User: A tryptophan sits on one strand of my target site. The target is a bacterial Cupin 2 conserved barrel domain-containing protein, and the binder is a 92-residue minibinder.

Target: MTKQALTEPDTIAPLADQASPDMYAELVNTGVSRLARMVMPPGATDAPHRLPEEIVYFIRGGTLSIRLEDGTSVEKEVADGEVMHNGPWTHQVTNAGENEIEAIIFERLDNDIEGADNG

Starting binder: HLSKKLRKKLRKKLKKKEKEAQKLLNSIKKEPAPLKQVNKIIKEAIDIAEEGGDDNGKIVVRRLKRLLKMKSPTQPAIELIATIKLYRKALQ

Predicted starting complex, target first:
Amino acid sequence: MTKQALTEPDTIAPLADQASPDMYAELVNTGVSRLARMVMPPGATDAPHRLPEEIVYFIRGGTLSIRLEDGTSVEKEVADGEVMHNGPWTHQVTNAGENEIEAIIFERLDNDIEGADNG
Amino acid sequence: HLSKKLRKKLRKKLKKKEKEAQKLLNSIKKEPAPLKQVNKIIKEAIDIAEEGGDDNGKIVVRRLKRLLKMKSPTQPAIELIATIKLYRKALQ
Repeated sequence: MTKQALTEPDTIAPLADQASPDMYAELVNTGVSRLARMVMPPGATDAPHRLPEEIVYFIRGGTLSIRLEDGTSVEKEVADGEVMHNGPWTHQVTNAGENEIEAIIFERLDNDIEGADNG
Repeated sequence: HLSKKLRKKLRKKLKKKEKEAQKLLNSIKKEPAPLKQVNKIIKEAIDIAEEGGDDNGKIVVRRLKRLLKMKSPTQPAIELIATIKLYRKALQ
């Protein structure tokens, strides 16, 4: 008998550079948008972190293992130069590959404006 | 309560959809996979969870319906795979 129930997240994780300053650095913050750099050595796991809506440009790709709040992990192969649009979400990332991964992350910080009713 | 036979049937259908979603996710790199392809797998997973109708299946349906609102394919493909993995485990 399994007790593994699907549940909603109940905590707010810190931003990536606050949670994992050895792998994430803020490059610029305008108050409404932020640019950060991610550098993950092979095998490294960051701390769980919250990302607002984001666009990610991978300078150097690899294999990511993405652990979601429910504890489930999903692998994603990313190419050099690949672009993603995601978020908001909370996750924990492992570089599951043999090479360093590097990305530039653009974040949209104005979060409750997107919650306009009827929108 | 789902019968042993029905749980086995649902687990098999979900395993197939998980493999399809993973293949699609790995193909989203240089040209974004059409969002329509991700949404098709999401809708099929919803149908499977509705066939089960158990409490966990109802949660799965709600989670998957939220994914259909997303505008880009990568995050919903990842969350689809994760949700399927959890439901398959719950059906064991």

Reply: That tryptophan is the target's W89. Every structure and effect I describe is predicted, with no binding measurements behind it.

User: Could the binder replacement I81W weaken the interaction?

Reply: Yes, it likely does. I81, on helix 4, rests against the target's V74. With tryptophan there is no reliable pose, perhaps because the ring is too bulky.

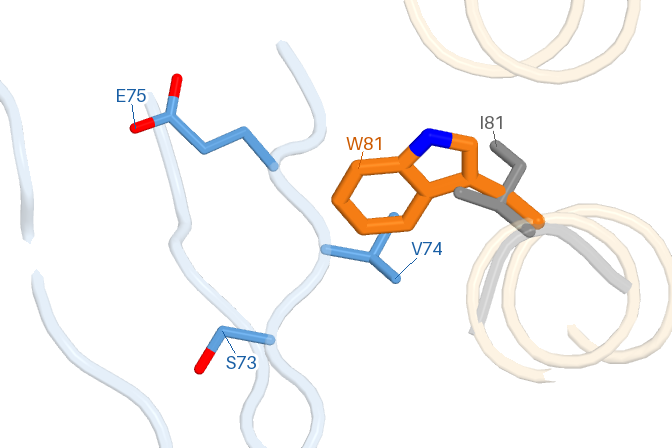
I81W overlaid on the baseline pose near target V74, with the old side chain gray, the new one orange and target residues blue. Here and below, any dashes link polar atoms that lie close in one sampled model; some don't hold up in repeat predictions, and the text doesn't count them.

User: Would you keep or drop R63L?

Reply: Drop it; predicted binding suffers. From helix 3, R63 forms a salt bridge with target D70 and a hydrogen bond to target T7's backbone. Leucine's side chain can make neither, and the docking becomes uncertain.

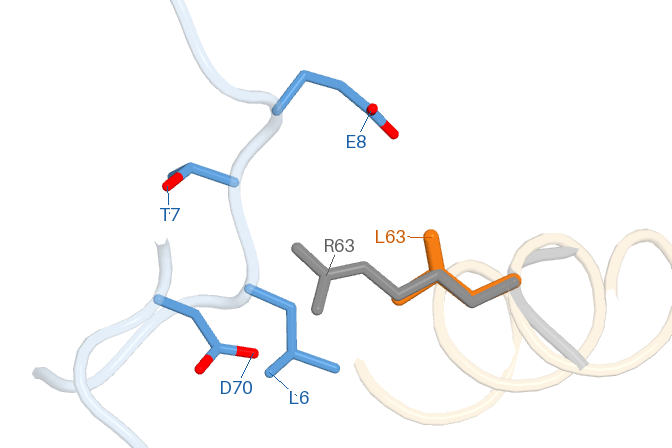
R63L overlaid on the baseline pose near target T7 and D70.

User: Does I81M gain affinity?

Reply: No, predicted affinity falls, with no dependable pose. Methionine is hydrophobic too, so target V74 may prefer isoleucine's compact, branched shape.

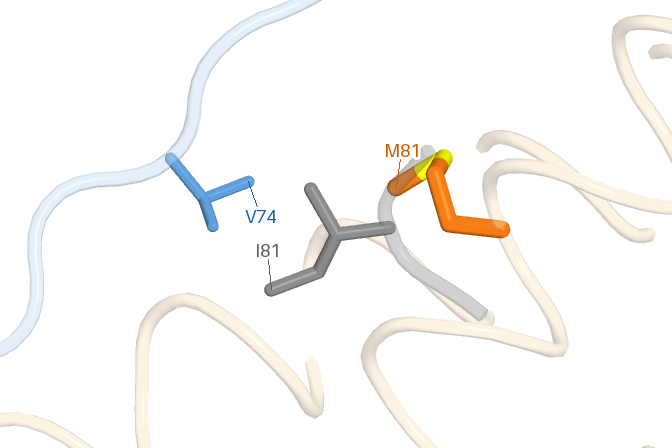
I81M beside target V74.

User: How does Q75D compare with the baseline?

Reply: It probably underperforms. Q75, on helix 4, lies against target N86 and W89, hydrogen-bonding to N86 through its own backbone and to G87's backbone. Aspartate, shorter and charged, may not reach as well; its complex is unresolved.

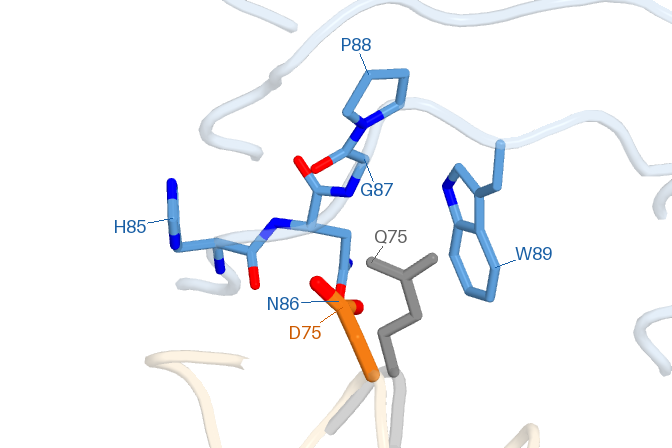
Q75D overlaid on the baseline pose near target N86, G87 and W89.

User: Would A82E leave binding unaffected?

Reply: No, binding is expected to drop. Helix 4's A82 fits against target T72. Glutamate gives no trustworthy pose, plausibly because it pushes a larger, charged group into a snug spot.

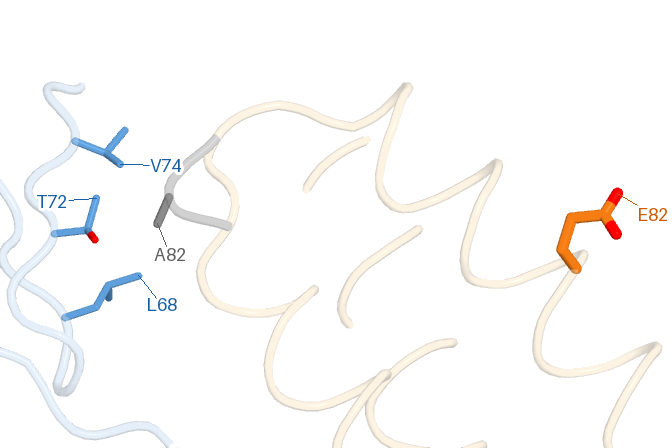
A82E overlaid on the baseline pose near target T72.

User: If I skip I78Y, am I missing a better binder?

Reply: No, modelled binding declines. I78, on helix 4, nestles against target V74 and W89. Tyrosine leaves the placement uncertain and may crowd this hydrophobic patch.

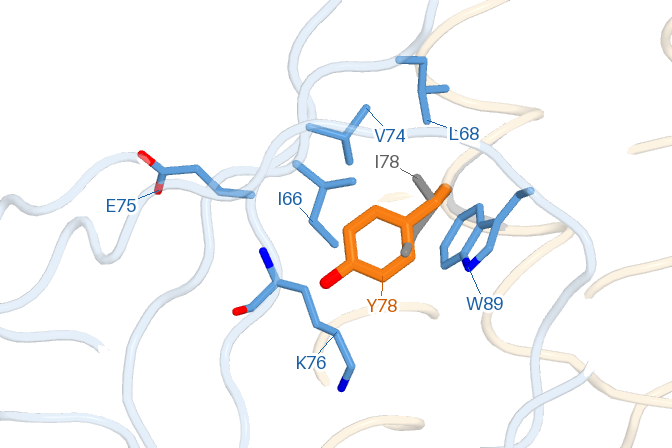
I78Y overlaid on the baseline pose near target V74 and W89.

User: Could Q75I weaken the interaction?

Reply: Yes, that is likely, and no convincing pose emerges. Isoleucine cannot donate a side-chain hydrogen bond to target G87. Together with aspartate, this suggests glutamine's length and amide both matter.

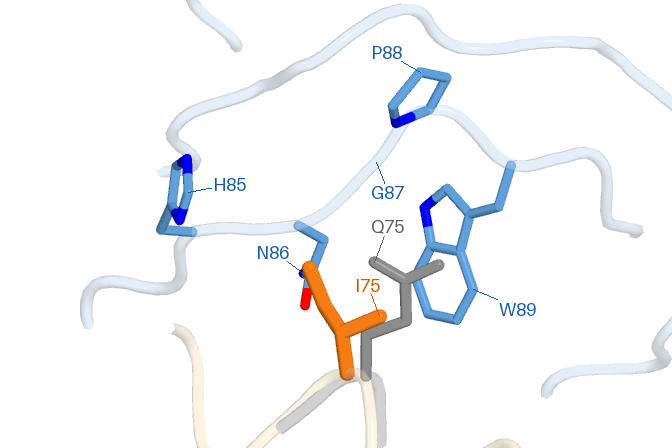
Q75I overlaid on the baseline pose near target N86, G87 and W89.

User: Keep or drop R66F?

Reply: Drop it; computed binding suffers. Helix 3's R66 pairs with target E8. Phenylalanine removes that salt bridge, which may explain why this candidate finds no settled pose.

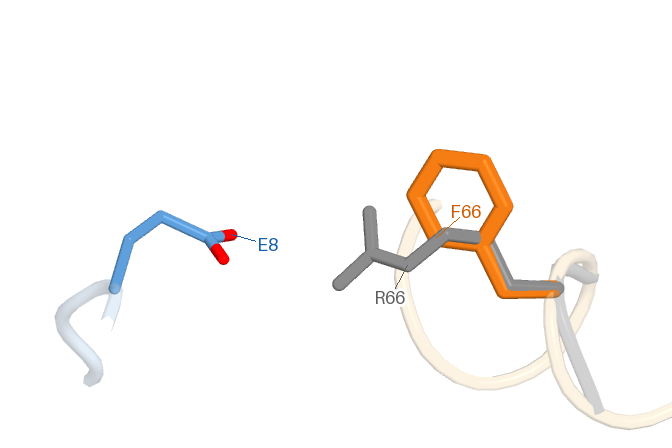
R66F overlaid on the baseline pose near target E8.

User: Does E79K gain affinity?

Reply: Yes, predicted affinity improves greatly. On helix 4, E79 only grazes target L68 and W89, whereas lysine forms a salt bridge with target E114. Turning likely repulsion into attraction probably drives the gain. Binder Q75 also settles against target G87, while binder R63 loses its hydrogen bond to target T7. This candidate becomes the baseline.

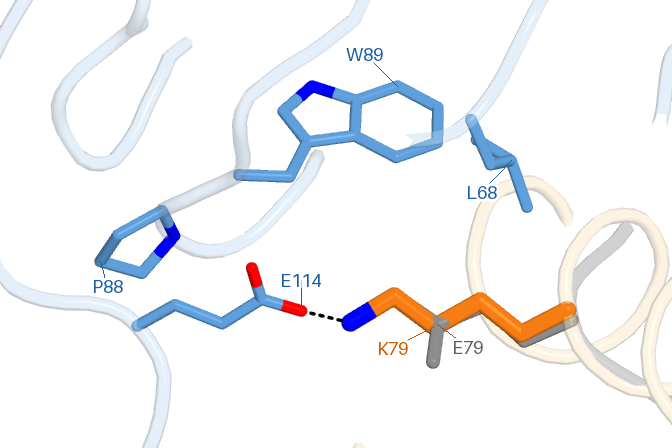
E79K with target L68, W89 and E114.

User: How does N56D compare with that baseline?

Reply: It probably matches it. Helix 3's N56 just brushes target A5, and aspartate makes no lasting contact, so little seems at stake. The baseline keeps asparagine.

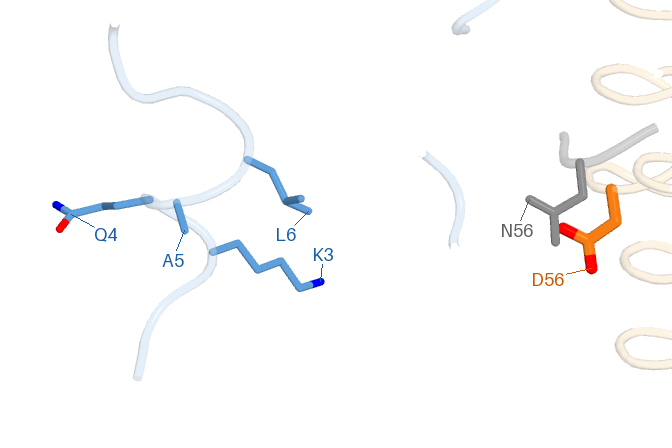
N56D near target A5.

User: Would A82G leave binding unaffected?

Reply: No, predicted binding drops. Without alanine's methyl group, the position only skims target L68, T72 and V74. Binder L86 takes over from binder K85 in contacting T72. Glycine probably leaves a gap and may loosen the helix.

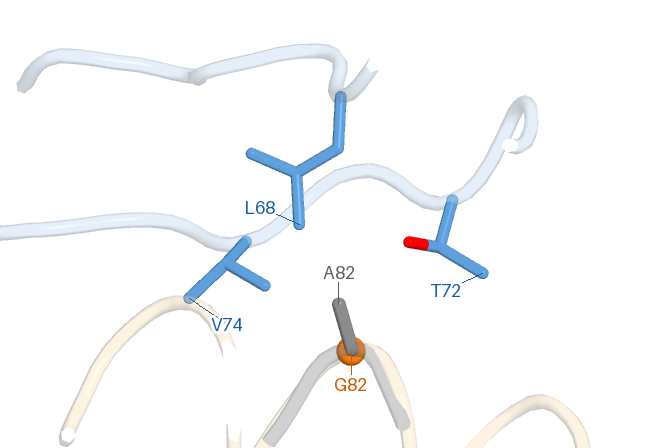
A82G with target L68, T72 and V74.

User: Would I miss a better binder by skipping K36E?

Reply: No, binding is expected to decline. Neither residue at this helix 2 position steadily touches the target, so contacts don't explain the result.

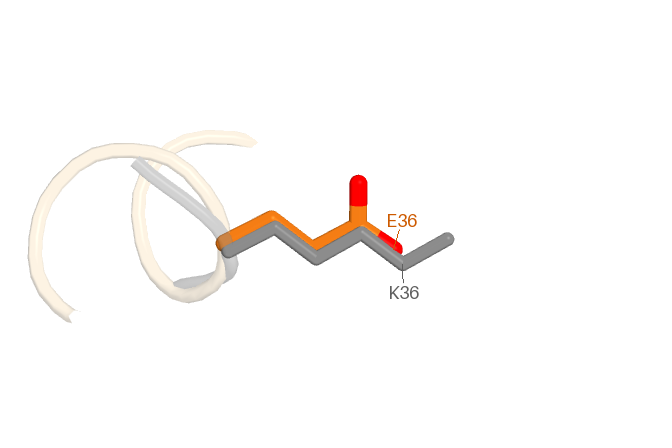
K36E, with no target residue close enough to show.

User: Could K85S weaken the interaction?

Reply: Yes, it likely does. Helix 4's K85 leans on target T72, and serine seems too short to reach. Binder Q75 gains a hydrogen bond to target P88's backbone, evidently without compensating.

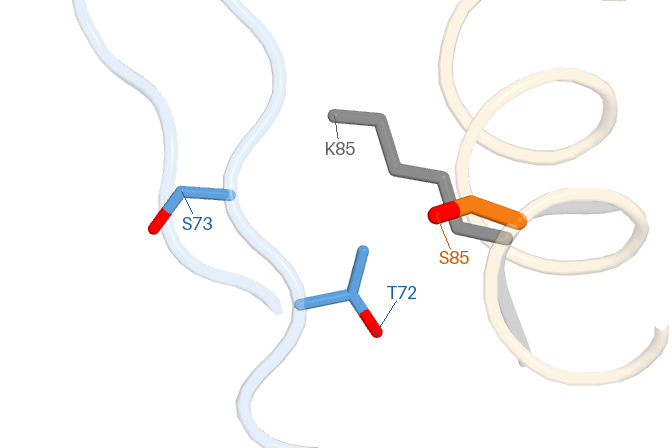
K85S near target T72 and S73.

User: Keep or drop A82Y?

Reply: Drop it; modelled binding suffers. Tyrosine extends alanine's contact with target T72 to L68, E69 and V74, and hydrogen-bonds to E69's backbone. But binder R63 and L86 both lose target D70, and binder I78 loses target L68. The ring apparently displaces its neighbors, and alanine beats every alternative tried here.

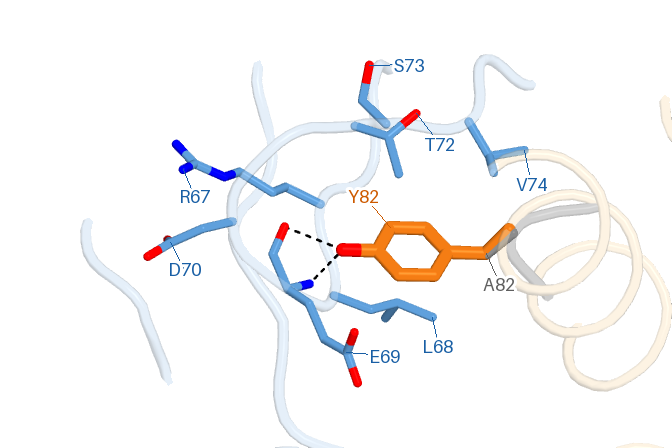
A82Y with target L68, E69, T72 and V74.

User: Does R63I gain affinity?

Reply: No, predicted affinity falls sharply. The salt bridge to target D70 goes, and the pose becomes unreliable. As with leucine, a hydrophobic side chain seems a poor substitute for that charge.

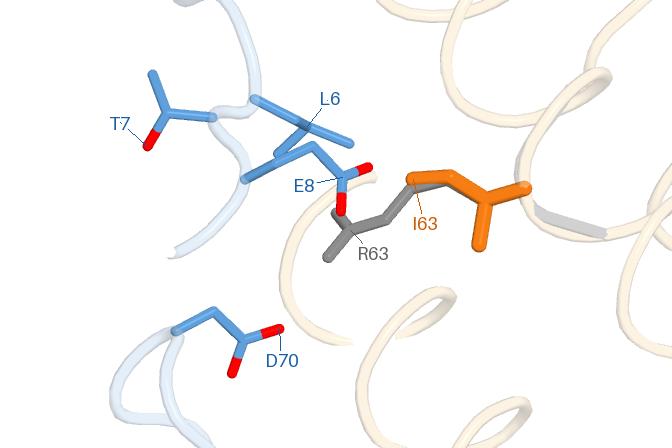
R63I overlaid on the baseline pose near target D70.

User: How does N26E compare with the baseline?

Reply: It probably underperforms by a wide margin. Helix 1's N26 touches target E77 and hydrogen-bonds to its backbone. Glutamate retains both contacts but brings two negative charges together, a plausible cause. Binder I28 also loses its backbone hydrogen bond to target K76.

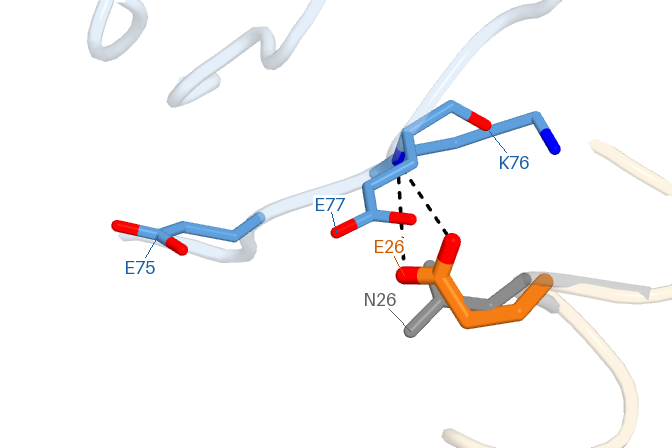
N26E with target K76 and E77.

User: Would L86F leave binding unaffected?

Reply: No, computed binding drops. L86, on helix 4, sits against target L6 and D70. Phenylalanine holds no steady contact, suggesting its rigid ring fits poorly.

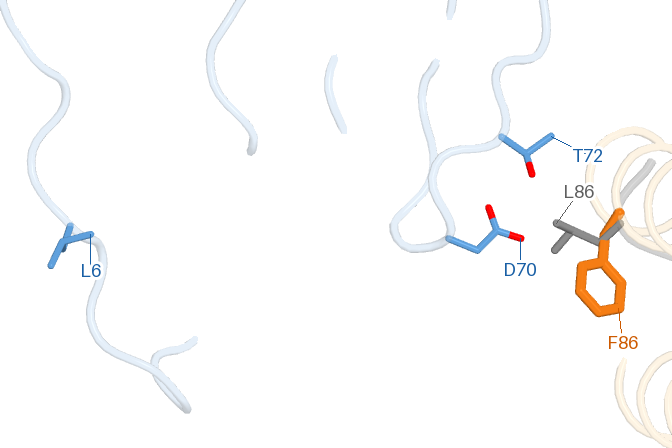
L86F near target L6 and D70.

User: Would I miss a better binder by skipping K29S?

Reply: Yes, keep it; it is predicted to bind far better. In the baseline, helix 1's K29 rests on target A79, while serine contacts target E82. Binder S72 gains a hydrogen bond to target H85's backbone, though binder I28 loses its bond to target K76. The smaller side chain may let the binder seat more closely. This is the new baseline.

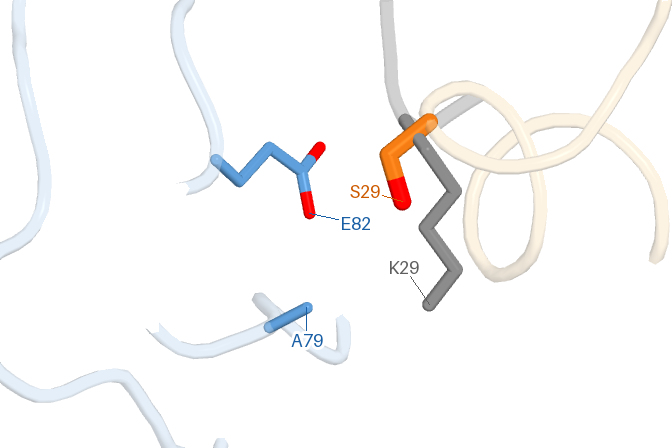
K29S with target A79 and E82.

User: Could N26E weaken the interaction on this baseline?

Reply: Yes, it likely does. Asparagine's packing and hydrogen bond with target E77 give way to a glancing touch. Both attempts fit the idea that glutamate is unwelcome beside another acid.

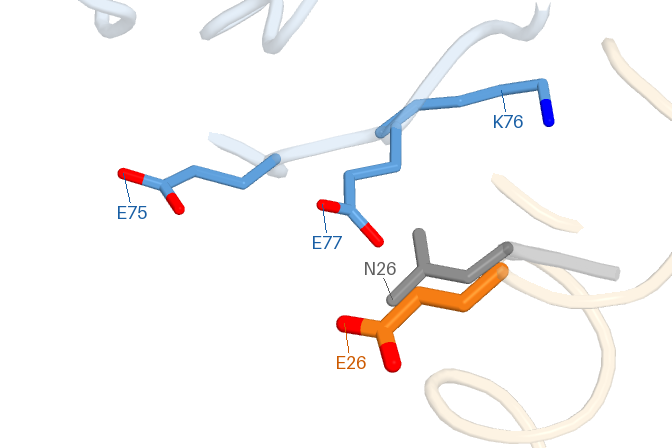
N26E on the updated baseline, near target E77.

User: Which design comes out best?

Reply: The one carrying E79K+K29S. It has a confidently modelled interface and is predicted to bind far better than the starting design.

Final binder: HLSKKLRKKLRKKLKKKEKEAQKLLNSISKEPAPLKQVNKIIKEAIDIAEEGGDDNGKIVVRRLKRLLKMKSPTQPAIKLIATIKLYRKALQ

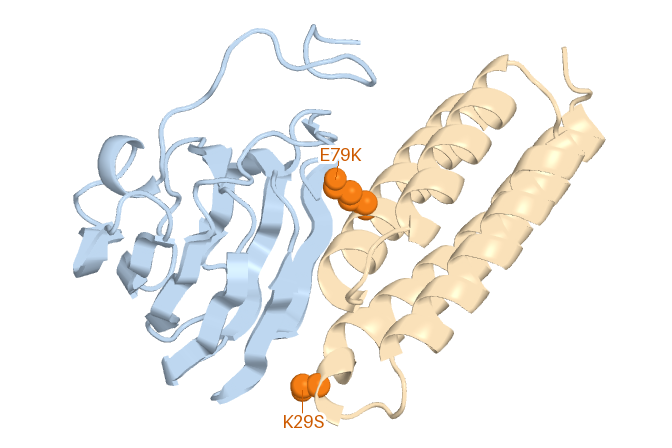
The final complex, with the target pale blue, the binder pale orange and the replaced side chains as orange spheres.

User: What does this target want from a binder?

Reply: The predictions favor a closely fitted helix 4. That means branched hydrophobic I78 and I81 against target V74, with I78 also reaching L68 and W89. It also means a small A82 and a long K85 against target T72, L86 against target D70, and Q75's amide beside target N86, G87 and W89.

They favor positive charges facing the target's acids: binder K79 at E114 and binder R63 at D70. Binder R66 also mattered in the starting design, where it paired with target E8. On helix 1, they prefer neutral N26 beside target E77 and small S29 beside target E82. Binder Q22, L25, S72 and T74 add contacts with target E75, K76, M84 and H85, though no candidate varies them.

They disfavor aromatic rings at binder positions 78, 81, 82 and 86, glycine at 82, hydrophobic replacements for those arginines, and acids at 26, 36, 75, 79 and 82. Extra contacts at one position can cost more than they bring if they displace the neighbors.